Nanobody mutants against the adapter protein ClpS

Our target is ClpS from Shinella, an adapter that delivers substrates to the ATP-dependent Clp protease. The site we are looking at is mostly helical surface, with adjoining loops.

Here is the target: MSNGDTTLTPKTVTEPKLERPKLYKVILVNDDYTPREFVTLVLKAVFRMAEETSYRVMMTAHKLGTAVVVVCARDIAETKAKEATDLAKEAGFPLLFQTEPEE

And here is our starting nanobody: QVQLVESGGGLVQPGGSLRLSCAASGRYFELAAINWVRQPPGKGLEWVSGILVGDTETTYADSVEGRFTIIRDNDKKMVYLQMTSLKTEDTAVYYCAKGEWRGRPSGLSYEGQGTQVTVSS

Predicted complex (target, then binder):
């Protein structure tokens, strides 16, 4: 015999205001030493870009000094930026990917 | 990242042929520049051959050009060194190394135990 109160009392379920996680940009920084082909290979392998998009992002960085590669959660952005930068360092290039908040 | 293991060495006669294998594991093999270096008995490391990131451009030390061929297979994550017209001076422990050759072995990274090639009558 259940002696618990099983009658559903309507609770005002305040729908939580959805707070989106703070997003971060991964920024490709142009340099004069890294071959363009290597830049596009990194964009394709690490960031899963299609060939045409990788070329456009690389050329944006070349022309403007930097380009936004992706906007994503902080942990993902920092991990991918470090992976890409470390791959370049291992290959002997100064190519740099940075993160910054999207505000 | 990429880990490399060498195999395929052995004893051959002068004029003979041998193919060395470099098996890769880990992520981003296609972004690694791969090189063969060797250490002859009692000597330091010398660079033998390299294959560049992102294409099939190959480079060779003068002493092996025309006799050795470096081959990359991205699907199998393998690099090979096909050696022909072997000479006694090719006797060495051969290592496969990642990095870009810049005229010095210090820019290369290798982790395997190497594979012995002995060219002797």
């Amino acid at each position: 015999m259940s002696n618990g109160d099983t009658t559903l009392t309507p609770k005002t379920v305040t729908e939580p205001k959805l707070e989106r996680p703070k997003l971060y940009k991964v920024i490709l920084v142009n340099d004069d030493y890294t071959p363009r082909e290597f830049v596009t290979l990194v964009l394709k392998a690490v960031f899963r870009m299609a060939e045409e998009t990788s070329y456009r992002v690389m050329m944006t960085a070349h022309k403007l000094g930097t380009a936004v590669v992706v906007v994503c959660a902080r942990d993902i952005a920092e991990t991918k930026a470090k992976e890409a930068t470390d791959l370049a360092k291992e290959a002997g290039f100064p190519l740099l990917f940075q993160t910054e908040p999207e505000e | 990242q990429v880990q490399l293991v060498e195999s395929g060495g052995g004893l051959v006669q002068p004029g003979g042929s041998l193919r060395l294998s470099c098996a890769a594991s880990g992520r981003y093999f296609e972004l690694a520049a791969i090189n063969w270096v060797r250490q002859p008995p009692g000597k330091g490391l010398e660079w033998v051959s390299g294959i560049l990131v992102g294409d099939t451009e190959t480079t060779y030390a003068d002493s092996v050009e025309g006799r050795f061929t470096i081959i990359r297979d991205n699907d199998k994550k393998m690099v090979y060194l096909q050696m022909t017209s072997l000479k006694t001076e090719d006797t060495a422990v051969y290592y496969c190394a990642k990095g870009e050759w810049r005229g010095r072995p210090s820019g290369l990274s290798y982790e395997g135990q190497g594979t012995q090639v002995t060219v002797s009558s």

Numbering runs sequentially along each chain, without an antibody scheme. On ClpS, the site draws on two stretches, P35 to V46 and K80 to F93. Every structure and effect on binding here is computed, and none has been checked by experiment. Each nanobody mutant is built on, and compared with, the best design so far, the current lead.

1. We begin with V53L. The starting design has no reliably modelled position on ClpS, so we cannot say what valine touches. The mutant is predicted to bind better and becomes the current lead. L53 rests against the target's F38, which the longer side chain may reach more easily.

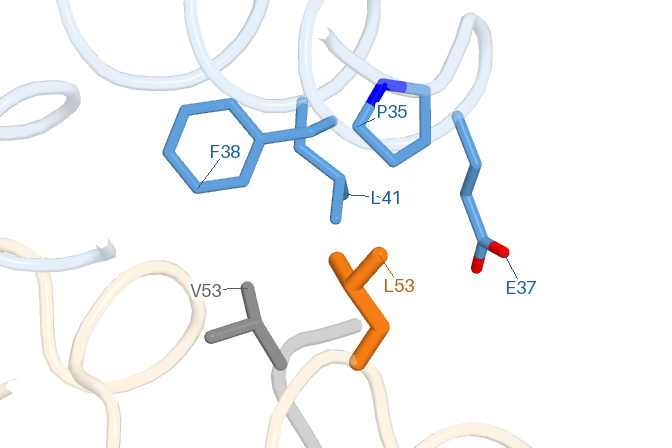
V53L is shown with the old side chain in gray, the new in orange, and ClpS residues P35, E37, F38 and L41 in blue. Each close-up shows one of several predicted models, with close polar atoms joined by dashes; only those that persist from model to model count as bonds in the text.

2. G99N replaces a glycine that only grazes the target's E90. This is predicted to destabilize the complex greatly, so glycine stays. The nanobody can no longer be placed with confidence; perhaps this spot lacks room for a side chain.

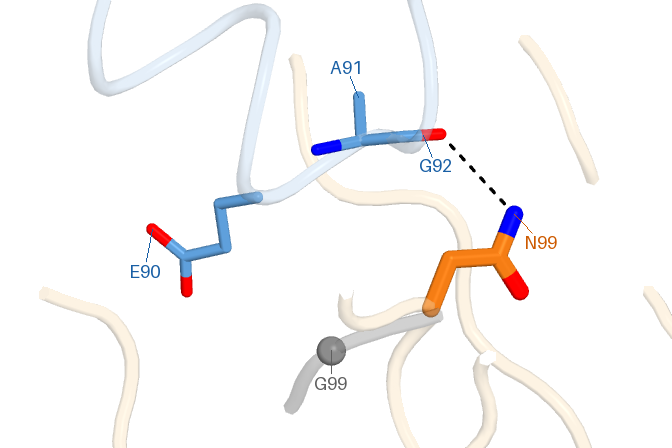
G99N is shown beside ClpS residues E90, A91 and G92.

3. Now take L31Y, at a leucine lying against the target's F38, L41 and V42. The mutant is predicted to bind far worse, and we keep leucine. No dependable binding geometry emerges, possibly because tyrosine is too bulky for this nonpolar patch.

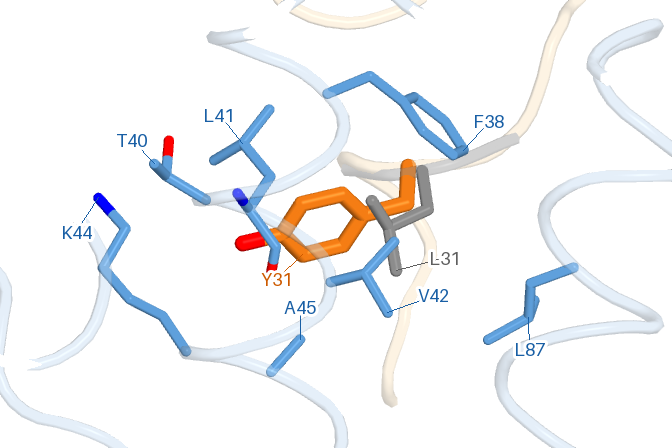
L31Y is laid onto the earlier design's pose, near ClpS residues F38, L41, V42, A45 and L87.

4. What about L31M, replacing the same leucine on the same patch? By the model, it is much less likely to bind, so L31 remains. Its placement is uncertain too. Methionine is also nonpolar, which suggests that leucine's branched shape matters.

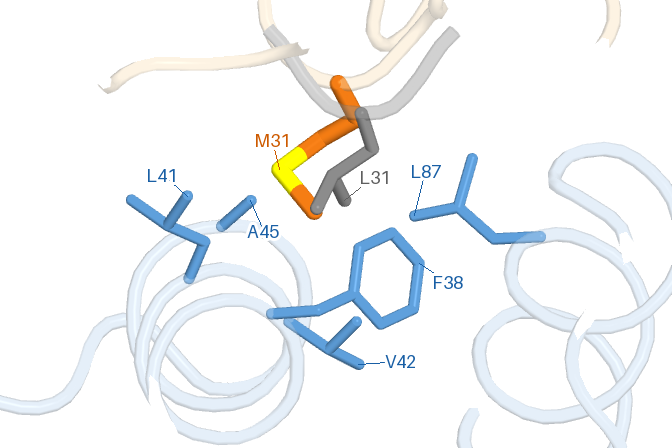
L31M appears with ClpS residues F38, L41, V42, A45 and L87.

5. L53F changes the leucine touching the target's F38. Predicted binding is about the same, and the current lead stands. The ring reaches P35, E37, F38 and F93 of ClpS, but the nanobody's L52 loses its contact with F93, so gain and loss may cancel.

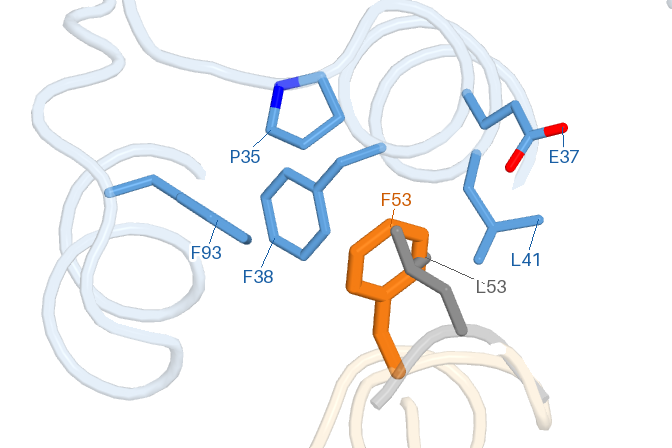
L53F appears with ClpS residues P35, E37, F38, L41 and F93.

6. This mutant combines Y28H, L52F and G99L. Y28 lies against the target's A45, V46, E83 and L87 and hydrogen-bonds to E83; L52 meets the target's F93, and G99 brushes its E90. The combination is expected to reduce affinity sharply, and none of it is kept. With no trustworthy bound structure and three simultaneous mutations, we cannot assign the blame.

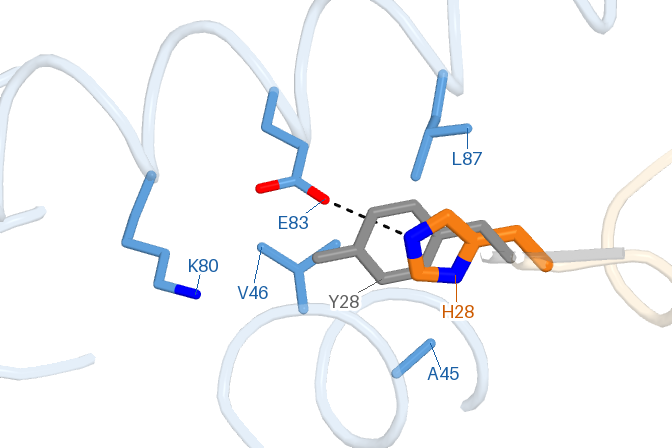
Y28H is shown among ClpS residues A45, V46, K80, E83 and L87.

7. L53T returns to the leucine beside the target's F38. It is predicted to bind far worse, so leucine stays. Threonine, like valine, leaves the binding geometry unresolved, suggesting that this position needs a larger nonpolar side chain at this stage.

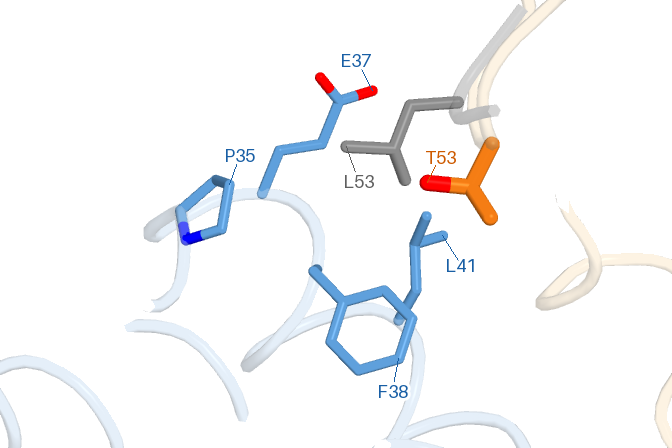
L53T appears with ClpS residues P35, E37, F38 and L41.

8. E100P replaces a glutamate whose backbone hydrogen-bonds to that of the target's E90. The modelled interface improves, and this becomes the current lead. The bond disappears, but P100 sits against the target's G92. The nanobody's A33 and L52 gain contacts with ClpS A91 and F38 respectively, although its E57 approaches the target's like-charged E37. Proline may hold the loop in a helpful shape.

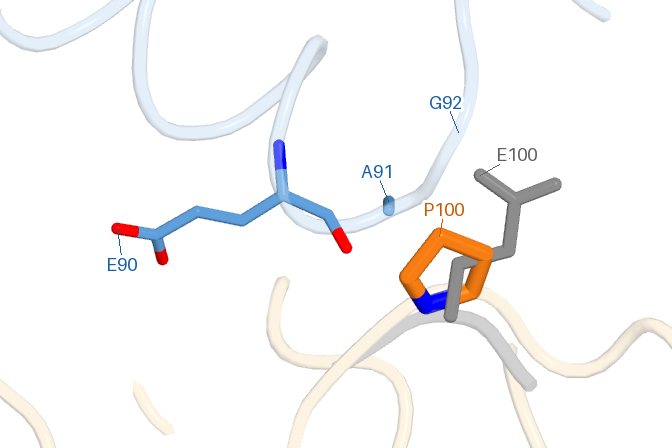
E100P is shown beside ClpS residues E90, A91 and G92.

9. G54F puts a ring where glycine makes no consistent contact. The mutation is predicted to destabilize the complex and is set aside. F54 touches the target's P35, E37, F38, L41 and F93, while the nanobody's L52 loses F38. The contacts alone do not explain this result.

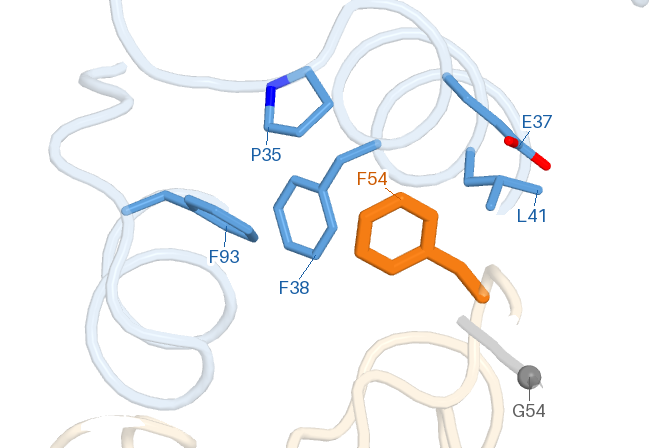
G54F is shown near ClpS residues P35, E37, F38, L41 and F93, with the old binder laid onto the new pose.

10. Y28R changes the tyrosine that touches the target's A45, V46 and L87 and hydrogen-bonds to E83. The modelled interface deteriorates severely, so we retain tyrosine. R28 bonds to the backbone of A45, touches V46 and L87, and forms a salt bridge with E83. But the nanobody's R27 loses its own bridge to E83, so we may be giving up a ring merely to move a charge pair.

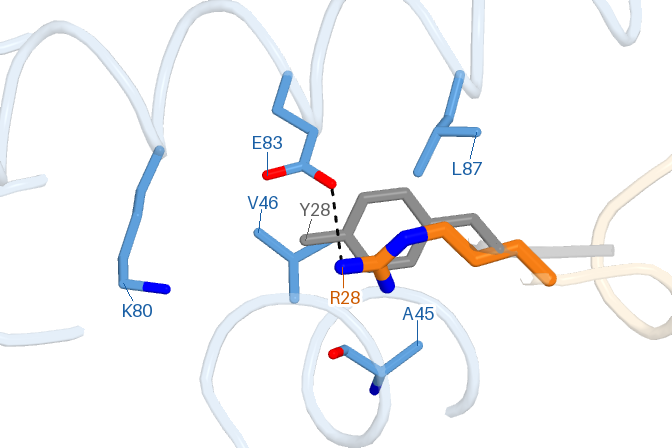
Y28R is shown among ClpS residues A45, V46, K80, E83 and L87.

11. Y28L replaces that same tyrosine, with its nonpolar contacts and hydrogen bond. By the model, binding becomes far less likely, and Y28 stays. There is no reliable complex to inspect, but leucine lacks both ring and hydroxyl, and either could matter.

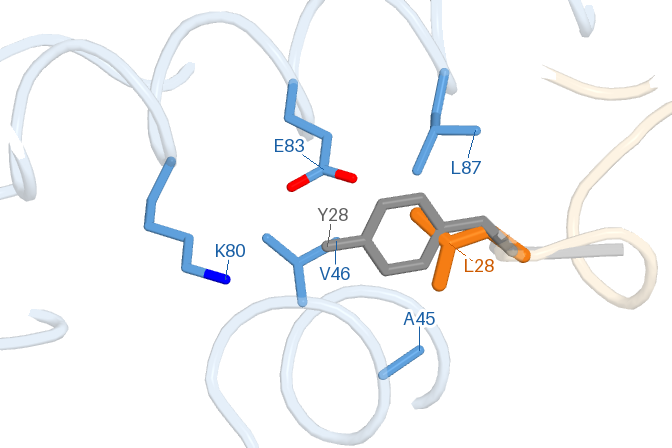
Y28L appears with ClpS residues A45, V46, K80, E83 and L87.

12. Now G54F, D55N and W101P come together. Neither G54 nor D55 has a steady partner, and W101 only skims the target's A91 and F93. This mutant is predicted to bind far better, and all three mutations enter the current lead. On ClpS, F54 covers P35, E37, F38 and F93, N55 grazes E37, and P101 brushes A91. Since G54F alone is unfavorable, one or both companions seem to matter, perhaps by removing negative charge near E37 or by stiffening a loop.

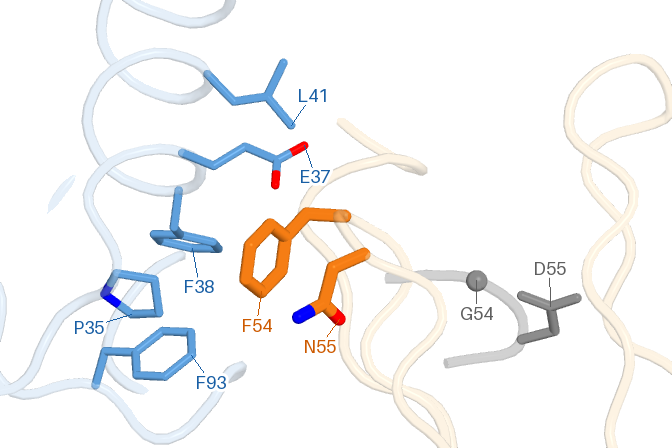
G54F and D55N are shown near ClpS residues P35, E37, F38, L41 and F93, with the old binder laid onto the new pose.

13. In this background comes L31Y, where leucine now touches the target's F38, L41, V42 and L87. It is expected to reduce affinity greatly, and leucine stays. Tyrosine trades V42 for A45, and the nanobody's Q1, E30 and P100 each lose a contact, as though the larger ring shifts the binder.

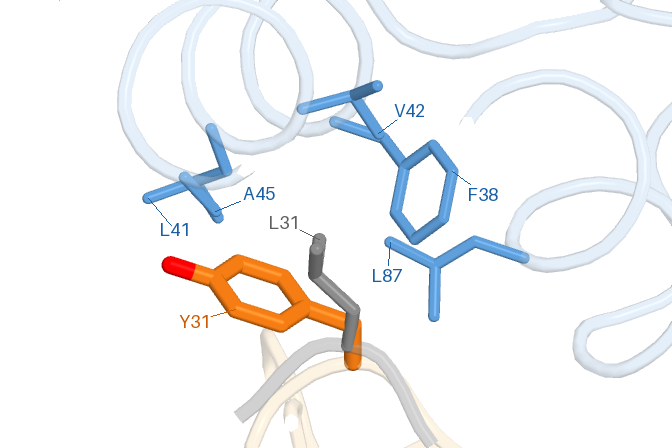
L31Y appears with ClpS residues F38, L41, V42, A45 and L87.

14. R104N changes an arginine with no lasting contact to ClpS. Expected affinity is essentially unchanged, and the current lead stands. Asparagine finds no partner either, probably because this position lies outside the interface.

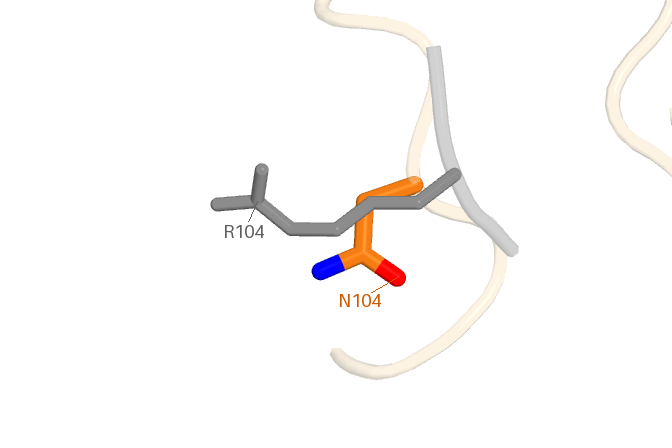
R104N is shown with no ClpS residue close enough to draw.

15. P100Y replaces the proline nestled against the target's E90, A91 and G92. The modelled interface deteriorates sharply, so proline remains. Tyrosine touches A91 and G92 and, like glutamate earlier, makes a backbone hydrogen bond with E90. Proline's constrained shape is apparently worth more than that bond.

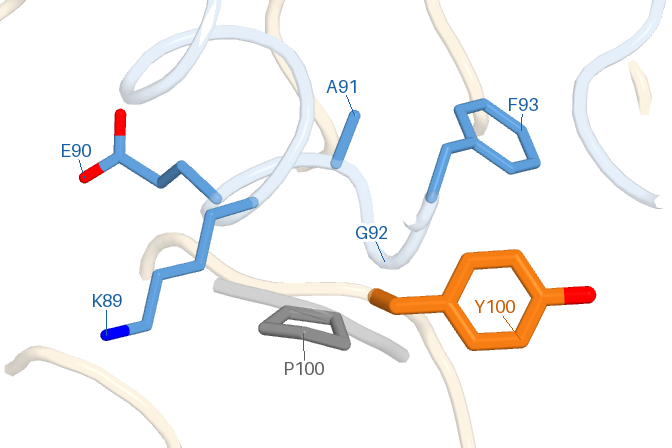
P100Y is shown beside ClpS residues K89, E90, A91, G92 and F93.

16. P105V alters a proline with no regular partner on the target. Predicted stability is about the same, and we keep P105. Valine also makes no steady contact, which probably explains the indifference.

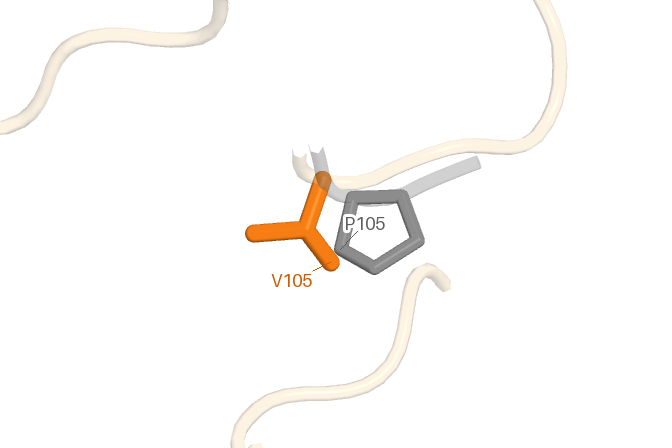
P105V is shown with no ClpS residue near enough to include.

17. F54L replaces the ring spanning the target's P35, E37, F38 and F93. This is predicted to destabilize the complex greatly, so F54 stays. L54 holds none of those contacts, although the neighboring L53 picks up F38. In this background, the patch seems to need the ring's breadth.

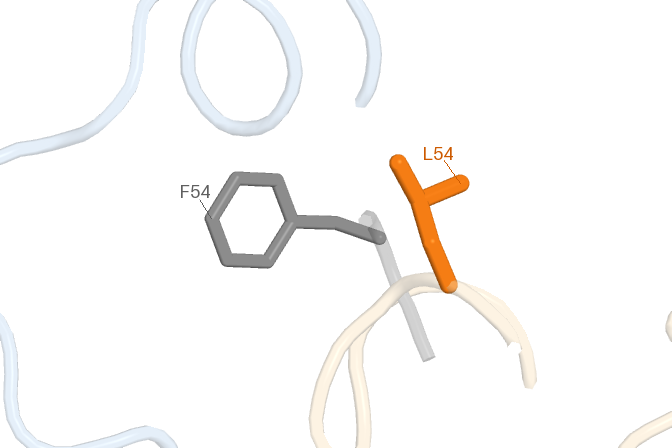
F54L is shown with the old binder laid onto the new pose and no ClpS residue close enough to draw.

Our best design, then, is mutant 12, carrying V53L, G54F, D55N, E100P and W101P. Its interface is modelled with confidence, and it is predicted to bind far better than the start.

Here is its sequence: QVQLVESGGGLVQPGGSLRLSCAASGRYFELAAINWVRQPPGKGLEWVSGILLFNTETTYADSVEGRFTIIRDNDKKMVYLQMTSLKTEDTAVYYCAKGPPRGRPSGLSYEGQGTQVTVSS

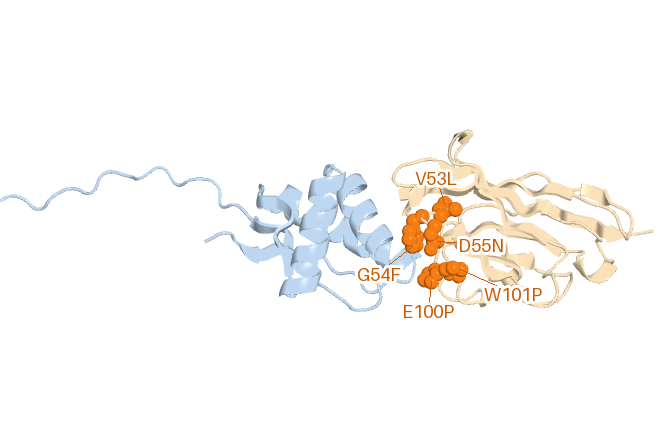
The whole complex shows ClpS in pale blue and the nanobody in pale orange, with side chains that differ from the start as orange spheres.

So what does ClpS want from a binder? The predictions favor closely fitted nonpolar contacts. That means tyrosine at nanobody position 28, lying on the target's A45, V46 and L87 and hydrogen-bonding to E83, with the adjacent R27 supplying a salt bridge. It means leucine at 31 for the target's F38, L41, V42 and L87, and proline at 100 against its E90 to G92. And it means phenylalanine at 54 over the target's P35, E37, F38 and F93, favored here in the company of N55 and P101. Before that ring arrives, position 53 prefers leucine or phenylalanine to valine or threonine.

The predictions argue against arginine or leucine at 28, tyrosine or methionine at 31, leucine at 54, asparagine for G99, and tyrosine at 100, while positions 104 and 105 tolerate the mutations tried. An added contact or hydrogen bond is not enough by itself: the predictions favor side chains that also suit their neighbors.